User: The target is a DUF6299 family protein from an unclassified Streptomyces: MRVSTRRVAVTVLSALAAASVFTTPADARSQGDEISVQEFGHISEDGRVTLFGTYSCTPSSPRGVHIQVTLAQDGTQLGFGGEEAVCDGAEHAWSTSTSLRMTPDVHPGPATAQARLQSSSLHSGMTLRVSYLAQAERNIVLEEKHR
The starting design is a 94-residue minibinder: QNAEPIEDPKLINIFKEKFFKYIKKNGLEKKFKKGLKKRKKGDSKPVQKLFAKSFEEFLIHPGSFDEFDNNWEINFTPELFKEFYDYIDKKINQ

Predicted complex (target, then binder):
């Protein structure tokens, strides 16, 4: 007996993306600020990890809204992201990557990912406020990608 | 939305340490040294502008605020600014 499916095909990710169409973007957009993490992330041969997902948000901050991501695996934790979100009420895809040079223990296999929509604002009295407009945590699988 | 004020000295110390690491990593030590020297001479505007811009960029730096699960805020009173400035000055001159 031979099991030849040790690698989860990227096409499963494509099928999951198609499944998200059944939740209708209008329903997701009508629910306000949201963020999600895709079930599969990628580790490239050049030692970068990439995570994916979707988000929606409405205008809320003159300083902008930023996507922040945390990856956790086997006691290792890695924060990355910082890209500005487009908050126009529509659903958008996000992806962000970082080098694994400082965290070489991160490897293909199960992991946990958290994503946040972060905003900041300056209020009277020089008060800086940070708000998490949406956040999500998901168990994911990191897959090795070849060029 | 309700945000939790950061007044715990332990958390303030963490912010000072993280912000100084950001200053060092981004090559801002000389600019802060110059700005703090001008502040000691009565001209606080250069370091105030540098601090505001640098801290804003620090906010989006990965890992800056991993310790928080909920909305938070920090009120930069004159006393808290002085505390940050004194910390930065001390660390630059080590």
């Amino acid at each position: 007996m031979r099991v030849s499916t040790r690698r989860v095909a990227v096409t499963v990710l494509s099928a999951l993306a198609a499944a998200s169409v059944f939740t209708t973007p209008a329903d997701a957009r009508s629910q306000g600020d949201e963020i999600s993490v895709q079930e599969f992330g990628h580790i490239s041969e050049d030692g970068r990890v990439t995570l994916f997902g979707t988000y929606s948000c409405t205008p809320s901050s003159p300083r902008g809204v930023h996507i922040q991501v945390t990856l956790a695996q086997d006691g290792t934790q890695l924060g990355f992201g910082g890209e500005e979100a487009v908050c126009d009420g529509a659903e958008h895809a996000w992806s962000t990557s970082t080098s694994l040079r400082m965290t070489p223990d991160v490897h293909p296999g199960p992991a946990t990912a958290q994503a946040r929509l972060q905003s900041s604002s300056l209020h009277s009295g020089m008060t800086l406020r940070v708000s998490y407009l949406a956040q999500a945590e998901r168990n994911i699988v990191l897959e090795e990608k070849h060029r | 939305q309700n945000a939790e004020p950061i007044e715990d000295p332990k958390l303030i110390n963490i912010f000072k340490e993280k912000f100084f690491k950001y200053i060092k990593k981004n090559g801002l030590e000389k600019k802060f040294k110059k700005g703090l020297k001008k502040r000691k001479k009565g001209d606080s505007k250069p370091v105030q502008k540098l601090f505001a811009k640098s801290f804003e960029e620090f906010l989006i730096h990965p890992g800056s605020f991993d310790e928080f699960d909920n909305n938070w805020e920090i009120n930069f009173t004159p006393e808290l600014f002085k505390e940050f400035y004194d910390y930065i000055d001390k660390k630059i001159n080590q």
Where does it sit?

Expert: All structures and binding outcomes here are computed, not measured. The site consists mostly of β-strands. Binder residues Trp72 to Phe76 pair backbone to backbone with target Met126 to Val130. In the preceding loop, binder Asp69 forms a salt bridge with target Arg116, while the binder's third helix lies against target His66, Phe80 and Leu128. This design is the first reference, and any candidate that improves on the reference replaces it.

User: What does Ala3Tyr do, in the binder's N-terminal loop?

Expert: Predicted binding is stronger, so this becomes the reference. Alanine rests against target Arg129, and the larger tyrosine also reaches Ser131, plausibly covering more of that strand. Elsewhere, the binder gains packing against target Ser120, Leu122 and Leu128, while its Leu59 and Ile60 lose backbone hydrogen bonds.

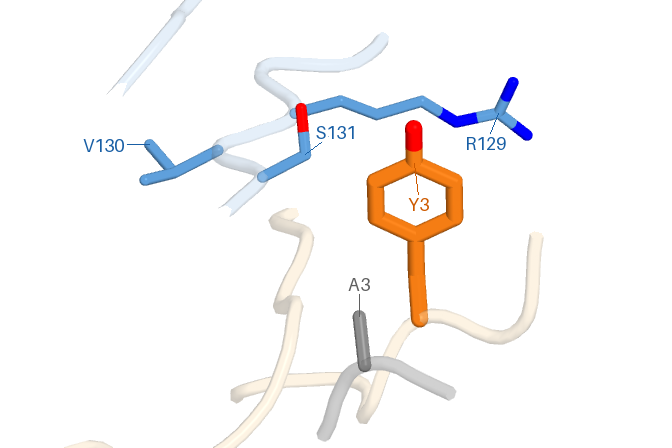
Ala3Tyr beside target Arg129, Val130 and Ser131, with the old side chain gray, the new one orange and target residues blue. Each close-up shows one of several predicted models, with close polar atoms joined by dashes; the discussion ignores those that don't recur across predictions.

User: And Ile60Gln/Pro62Ile, in the third helix?

Expert: Predicted binding is about the same, and the reference stays. Binder Gln60 keeps isoleucine's contact with target His66 and adds Gly82. Binder Ile62 loses proline's packing against target Phe80 and only grazes Gln68. The gains and losses may cancel.

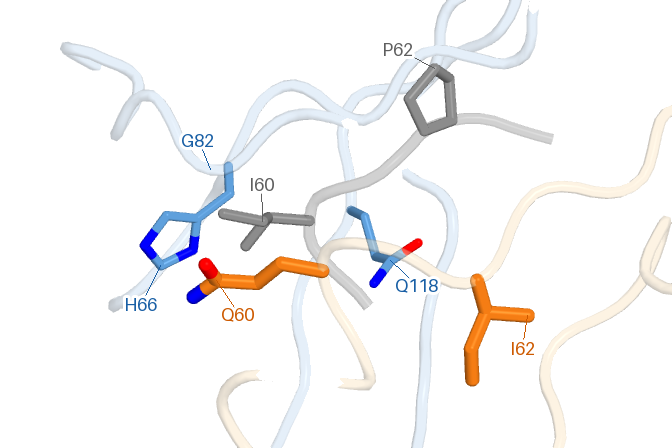
Ile60Gln/Pro62Ile with target His66, Gly82 and Gln118.

User: What about Phe65Val/Glu73Lys?

Expert: The predicted effect is strongly negative, and the binder cannot be placed reliably. In the reference, binder Glu73 lies against target Thr127 and forms a salt bridge with Arg129, so lysine could turn attraction into repulsion. The binder also loses its Phe65 ring, however, so neither mutation can be blamed alone.

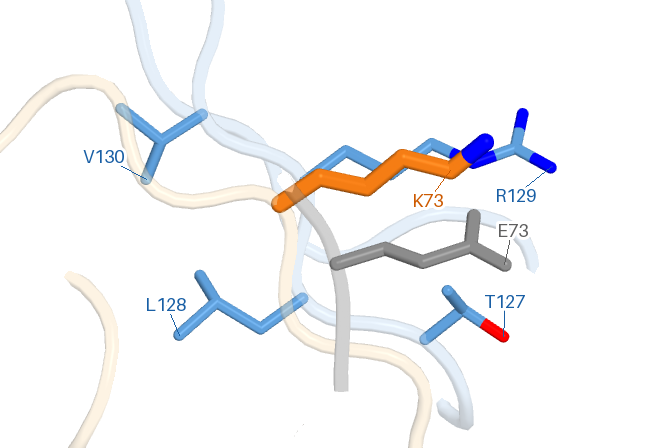
Glu73Lys laid onto the reference pose, with target Thr127 to Val130.

User: How does Phe55Val/Leu59Val fare, in the third helix?

Expert: It gives stronger predicted binding, and both mutations carry forward. Binder Phe55 packs against target Leu128, which Val55 hardly reaches. Binder position 59 trades contact with target Ser120 for the hydrophobic Leu128 and Val130, and regains its backbone hydrogen bond to Gln118. Binder Glu56 and Ile60 also gain hydrogen bonds, to target Leu122 and Gln68 respectively. The smaller pair may let the helix settle better.

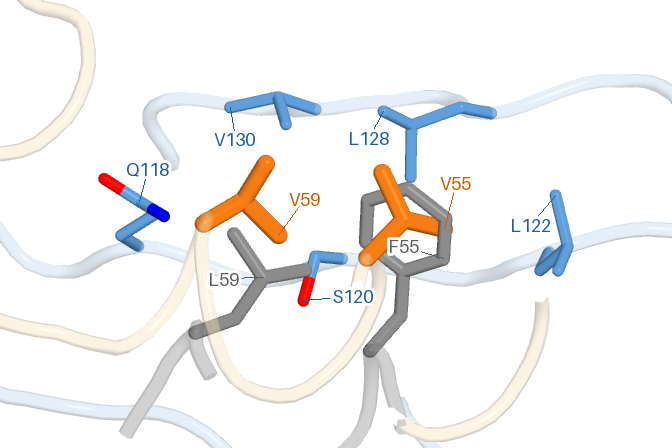
Phe55Val/Leu59Val with target Gln118, Ser120, Leu122, Leu128 and Val130.

User: What happens with Gln1Ser/Phe68Asp?

Expert: Predicted binding is much weaker. Binder position 1 has no lasting target contact either way. In the loop, Asp68 lacks Phe68's backbone hydrogen bond to target Arg116. The binder shifts, and its Glu56 loses both a salt bridge with target Arg63 and the bond to Leu122. Phenylalanine's wholly nonpolar side chain may help shape the loop, though this candidate does not isolate it.

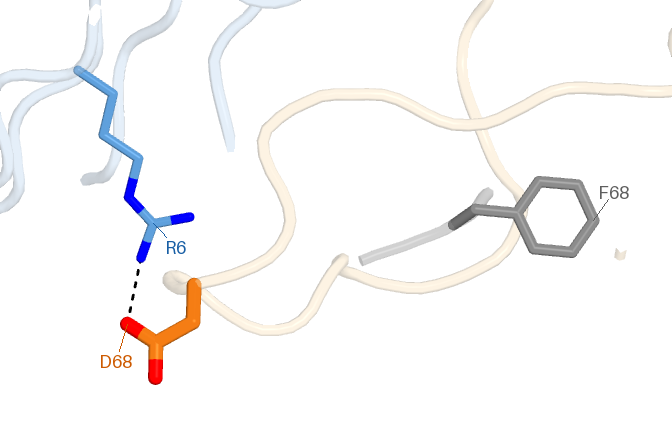
Phe68Asp with target Arg6, the old binder laid onto the new pose.

User: And Glu67Asp/Phe81Gln, in that loop and the fourth helix?

Expert: The predicted effect is positive, making this the reference. Binder Asp67 brushes the target's first three residues, whereas Glu67 has no stable partner. Binder Gln81 lies against target Met126 just as phenylalanine does, and binder Phe51 now joins it there. A slimmer side chain at 81 may allow better packing around the methionine.

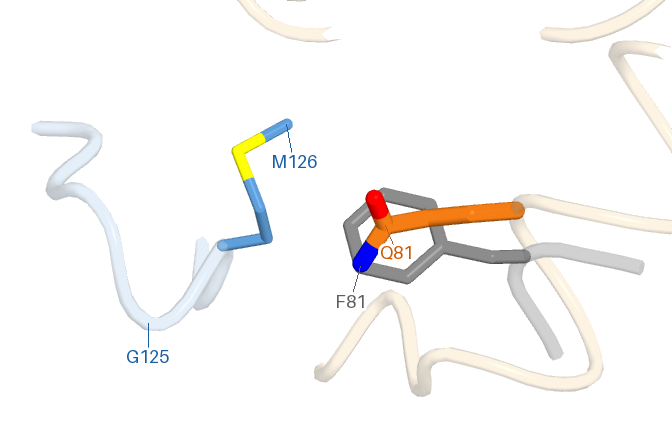
Phe81Gln beside target Gly125 and Met126.

User: What if Asp67Glu restores the glutamate?

Expert: Predicted binding is essentially unchanged, so the reference keeps Asp67. The faint contact with the target's N-terminus disappears at no evident cost, which points to Phe81Gln as the source of the preceding gain.

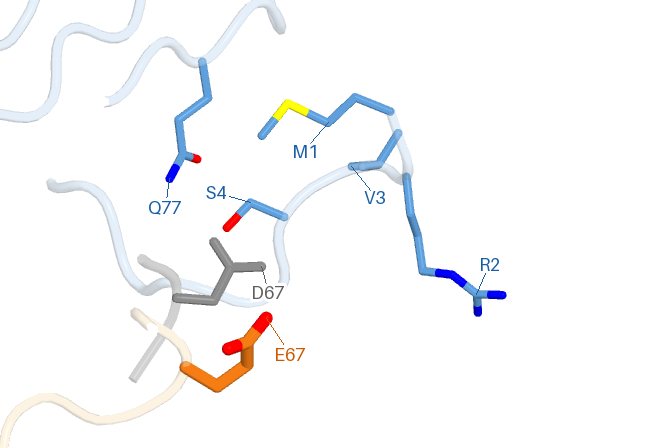
Asp67Glu with target Met1 to Ser4 and Gln77.

User: What does Phe65Ala/Trp72Ile do?

Expert: It makes predicted binding far weaker, leaving no dependable placement. In the reference, binder Trp72 spans target Leu128, Val130 and Tyr132 and hydrogen-bonds to that tyrosine. Isoleucine is hydrophobic but has neither the breadth nor the side-chain donor. Removing the binder's Phe65 ring may contribute too.

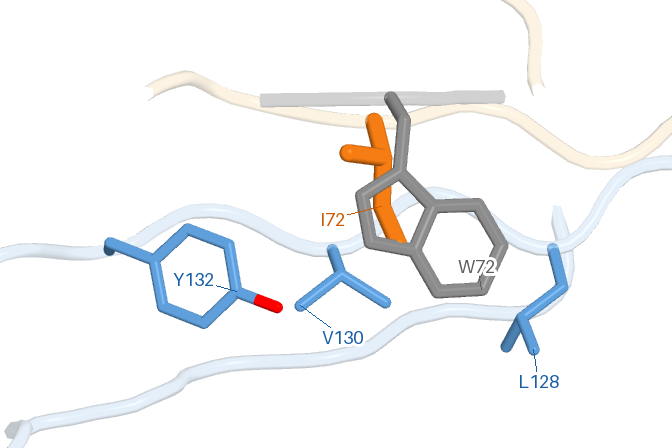
Trp72Ile with target Leu128, Val130 and Tyr132.

User: And Val59Ile/Trp72Glu?

Expert: The predicted effect is large and negative. Binder Glu72 keeps the backbone pairing with target Val130 but loses all of tryptophan's side-chain contacts, and a carboxylate probably suits this hydrophobic patch poorly. Binder Ile59 adds contacts with target Ser120 and Ser121. The binder's loop also changes partners: Phe65 moves onto target Ser120, Leu128 and Val130, while the bonds to target Arg116 and Gln135 disappear. Either mutation could contribute.

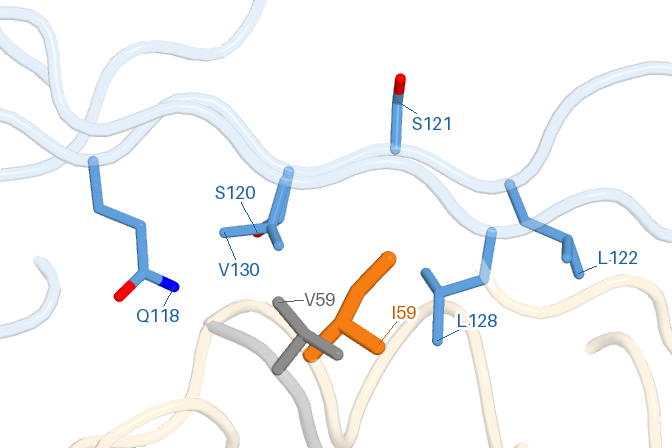
Val59Ile with target Gln118, Ser120 to Leu122, Leu128 and Val130.

User: How about Phe65Met alone?

Expert: Predicted binding is weaker. Phenylalanine only skims target Tyr132, and methionine only skims Arg116, so the contacts do not explain the loss. The ring might support the binder's own loop, which would also fit the valine and alanine candidates.

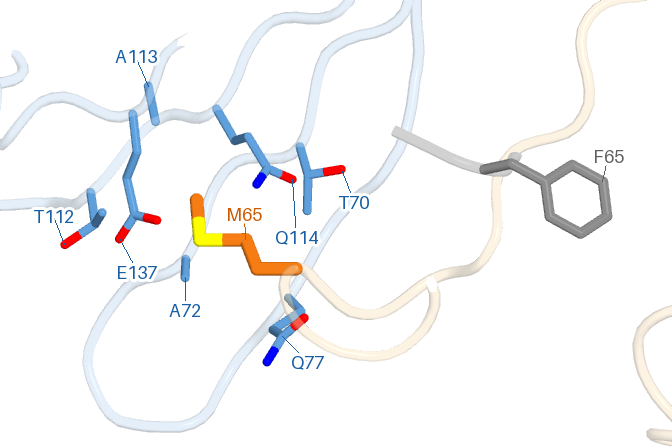
Phe65Met with target residues including Thr70, Gln77, Gln114 and Glu137.

User: What about Asn70Gly, in the same loop?

Expert: Its predicted effect is negative. Asparagine has marginal contact with target Arg6 and Tyr132, and glycine retains only the latter. With so little contact lost, glycine's flexibility is a possible cause, since a looser loop costs more to order on binding.

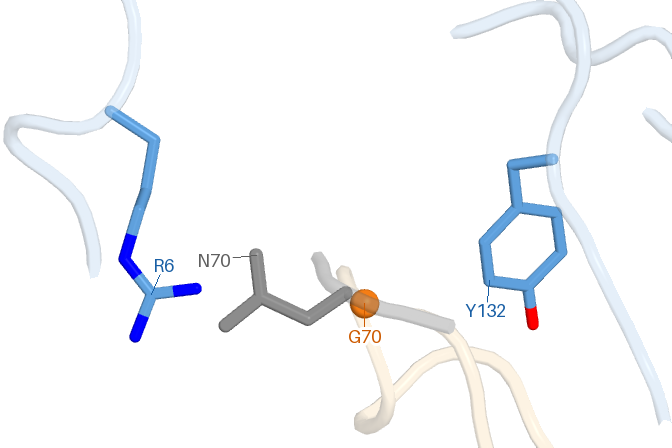
Asn70Gly with target Arg6 and Tyr132.

User: And Trp72Phe, in the strand?

Expert: This candidate has weaker predicted binding. Phenylalanine keeps both backbone pairing and packing with target Val130, but loses Leu128 and Tyr132, including the hydrogen bond to the tyrosine. An aromatic ring alone seems insufficient. A need for tryptophan's size, and perhaps its ring NH, fits all three replacements.

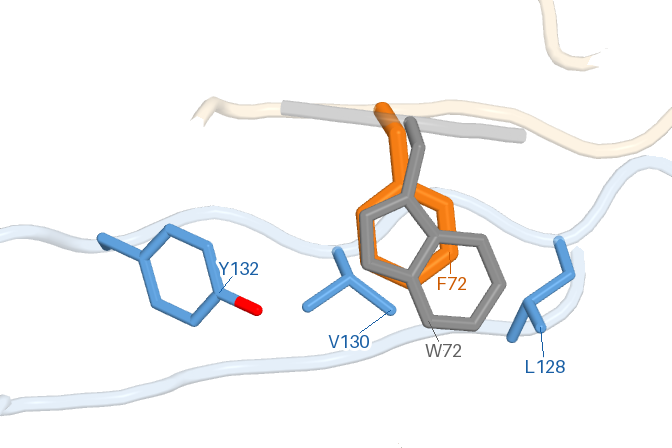
Trp72Phe with target Leu128, Val130 and Tyr132.

User: What does Asp67Ser do?

Expert: The predicted effect is neutral, and the reference stands. Serine gives up aspartate's slight contact with the target's N-terminus. Since glutamate, aspartate and serine fare alike, binder position 67 appears not to need a charge.

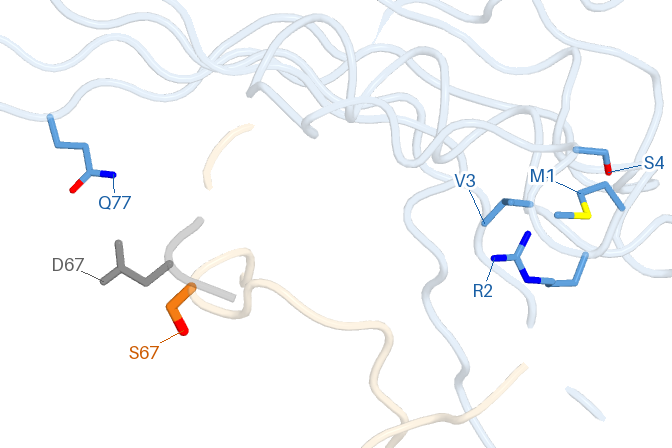
Asp67Ser with target Met1 to Ser4 and Gln77.

User: How does Asn71Thr/Gln81Trp fare?

Expert: Predicted binding is much weaker, with no trustworthy bound arrangement. In the reference, binder Asn71, just before the strand, rests against target Ser131 and hydrogen-bonds to the backbone of Tyr132. Threonine may be too short for that bond, or tryptophan may crowd target Met126, where binder Gln81 sits. The two effects cannot be separated.

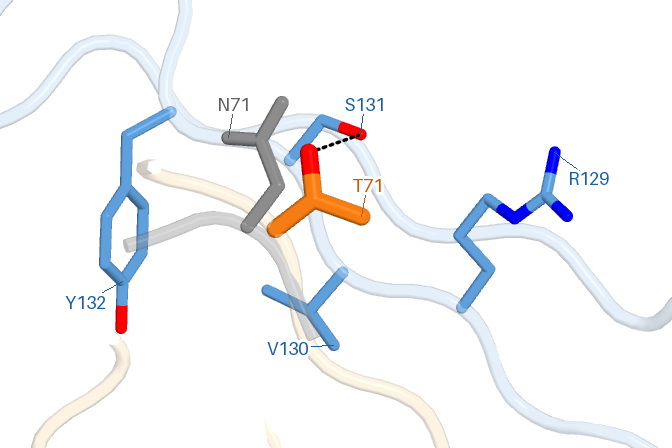
Asn71Thr with target Arg129 to Tyr132.

User: And Pro62Ser, in the third helix?

Expert: Predicted binding is stronger, and the mutation is kept. Proline packs against target Phe80 and Gly81, whereas serine only lightly touches Gln68, Gly79 and Phe80. However, neighbouring binder His61 gains a backbone-to-backbone hydrogen bond with target Gly81. Binder Ile60 trades its bond to target Gln68 for packing against Gly82, and binder Lys25 reaches target Met102. A small residue without proline's ring may let the backbones approach. The earlier candidate with bulkier Ile62 gains no such pairing.

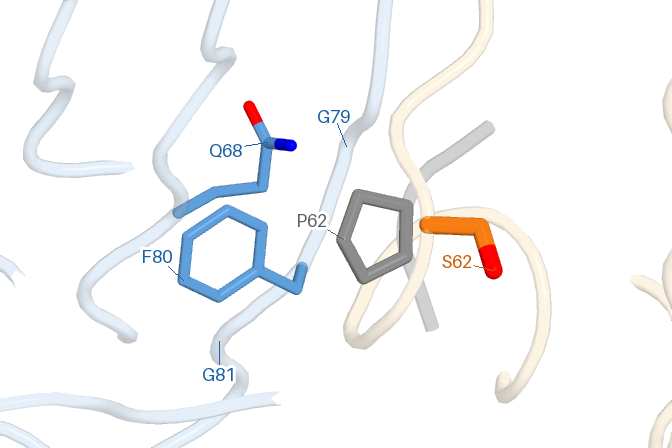
Pro62Ser with target Gln68, Gly79, Phe80 and Gly81.

User: What about Lys18Val/Phe68Tyr, in the first helix and the loop before the strand?

Expert: The predicted effect is strongly negative, with the binder's placement left uncertain, so the reference stays. In the reference, binder Lys18 only grazes target Gln77, while the backbone of binder Phe68 hydrogen-bonds to target Arg116. Tyrosine keeps the ring but adds a polar hydroxyl. If the loop needs a wholly nonpolar side chain here, that would fit the Asp68 candidate too. Valine, a poor helix former, could also unsettle the first helix, so the cause remains open.

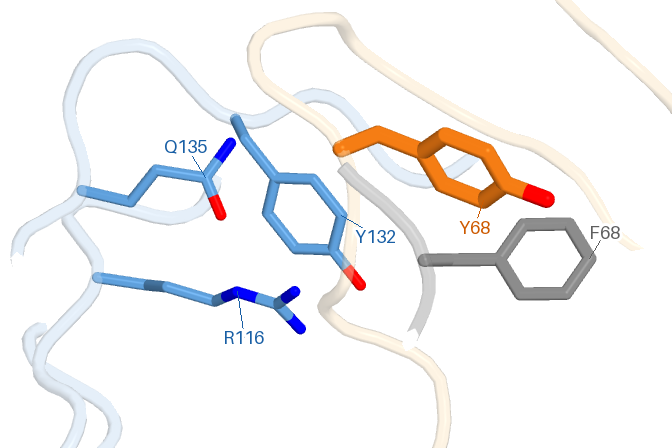
Phe68Tyr laid onto the reference pose, with target Arg116, Tyr132 and Gln135.

User: Which design is best overall?

Expert: The one carrying Ala3Tyr/Phe55Val/Leu59Val/Pro62Ser/Glu67Asp/Phe81Gln, with much stronger predicted binding than the start and a confidently modelled interface. Its sequence is: QNYEPIEDPKLINIFKEKFFKYIKKNGLEKKFKKGLKKRKKGDSKPVQKLFAKSVEEFVIHSGSFDDFDNNWEINFTPELQKEFYDYIDKKINQ

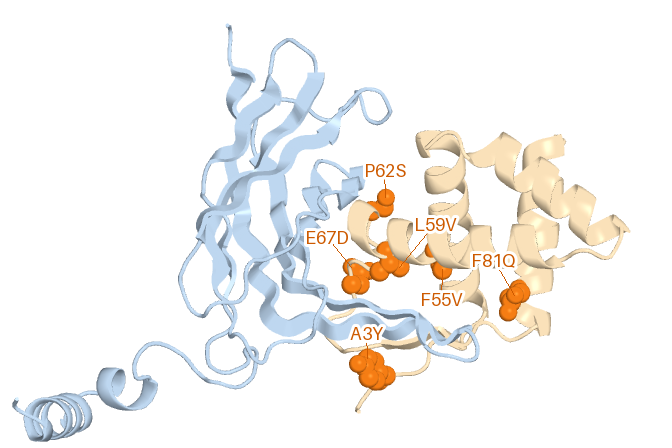
The final complex, with the target pale blue, the binder pale orange and side chains that differ from the start as orange spheres.

User: What does this target want from a binder?

Expert: The predictions favor backbone pairing along target Met126 to Val130, with binder Trp72 covering target Leu128, Val130 and Tyr132. The best design retains polar partners around it: binder Asp69 for target Arg116, binder Asn71 for the backbone of target Tyr132, and binder Glu73 for target Arg129, though none of these three is varied alone.

Elsewhere on the binder, they favor tyrosine at 3 to reach further along the target strand, valines together at 55 and 59, a small serine at 62 near target Gly81, and glutamine at 81 against target Met126. Binder position 67 tolerates either acid or serine.

They argue against shrinking binder Trp72, replacing Phe65 or putting glycine at 70. Less directly, paired mutations warn against replacing Phe68 or Asn71, reversing the charge at 73, or putting tryptophan at 81. Even loop side chains that hardly meet the target can matter to predicted binding.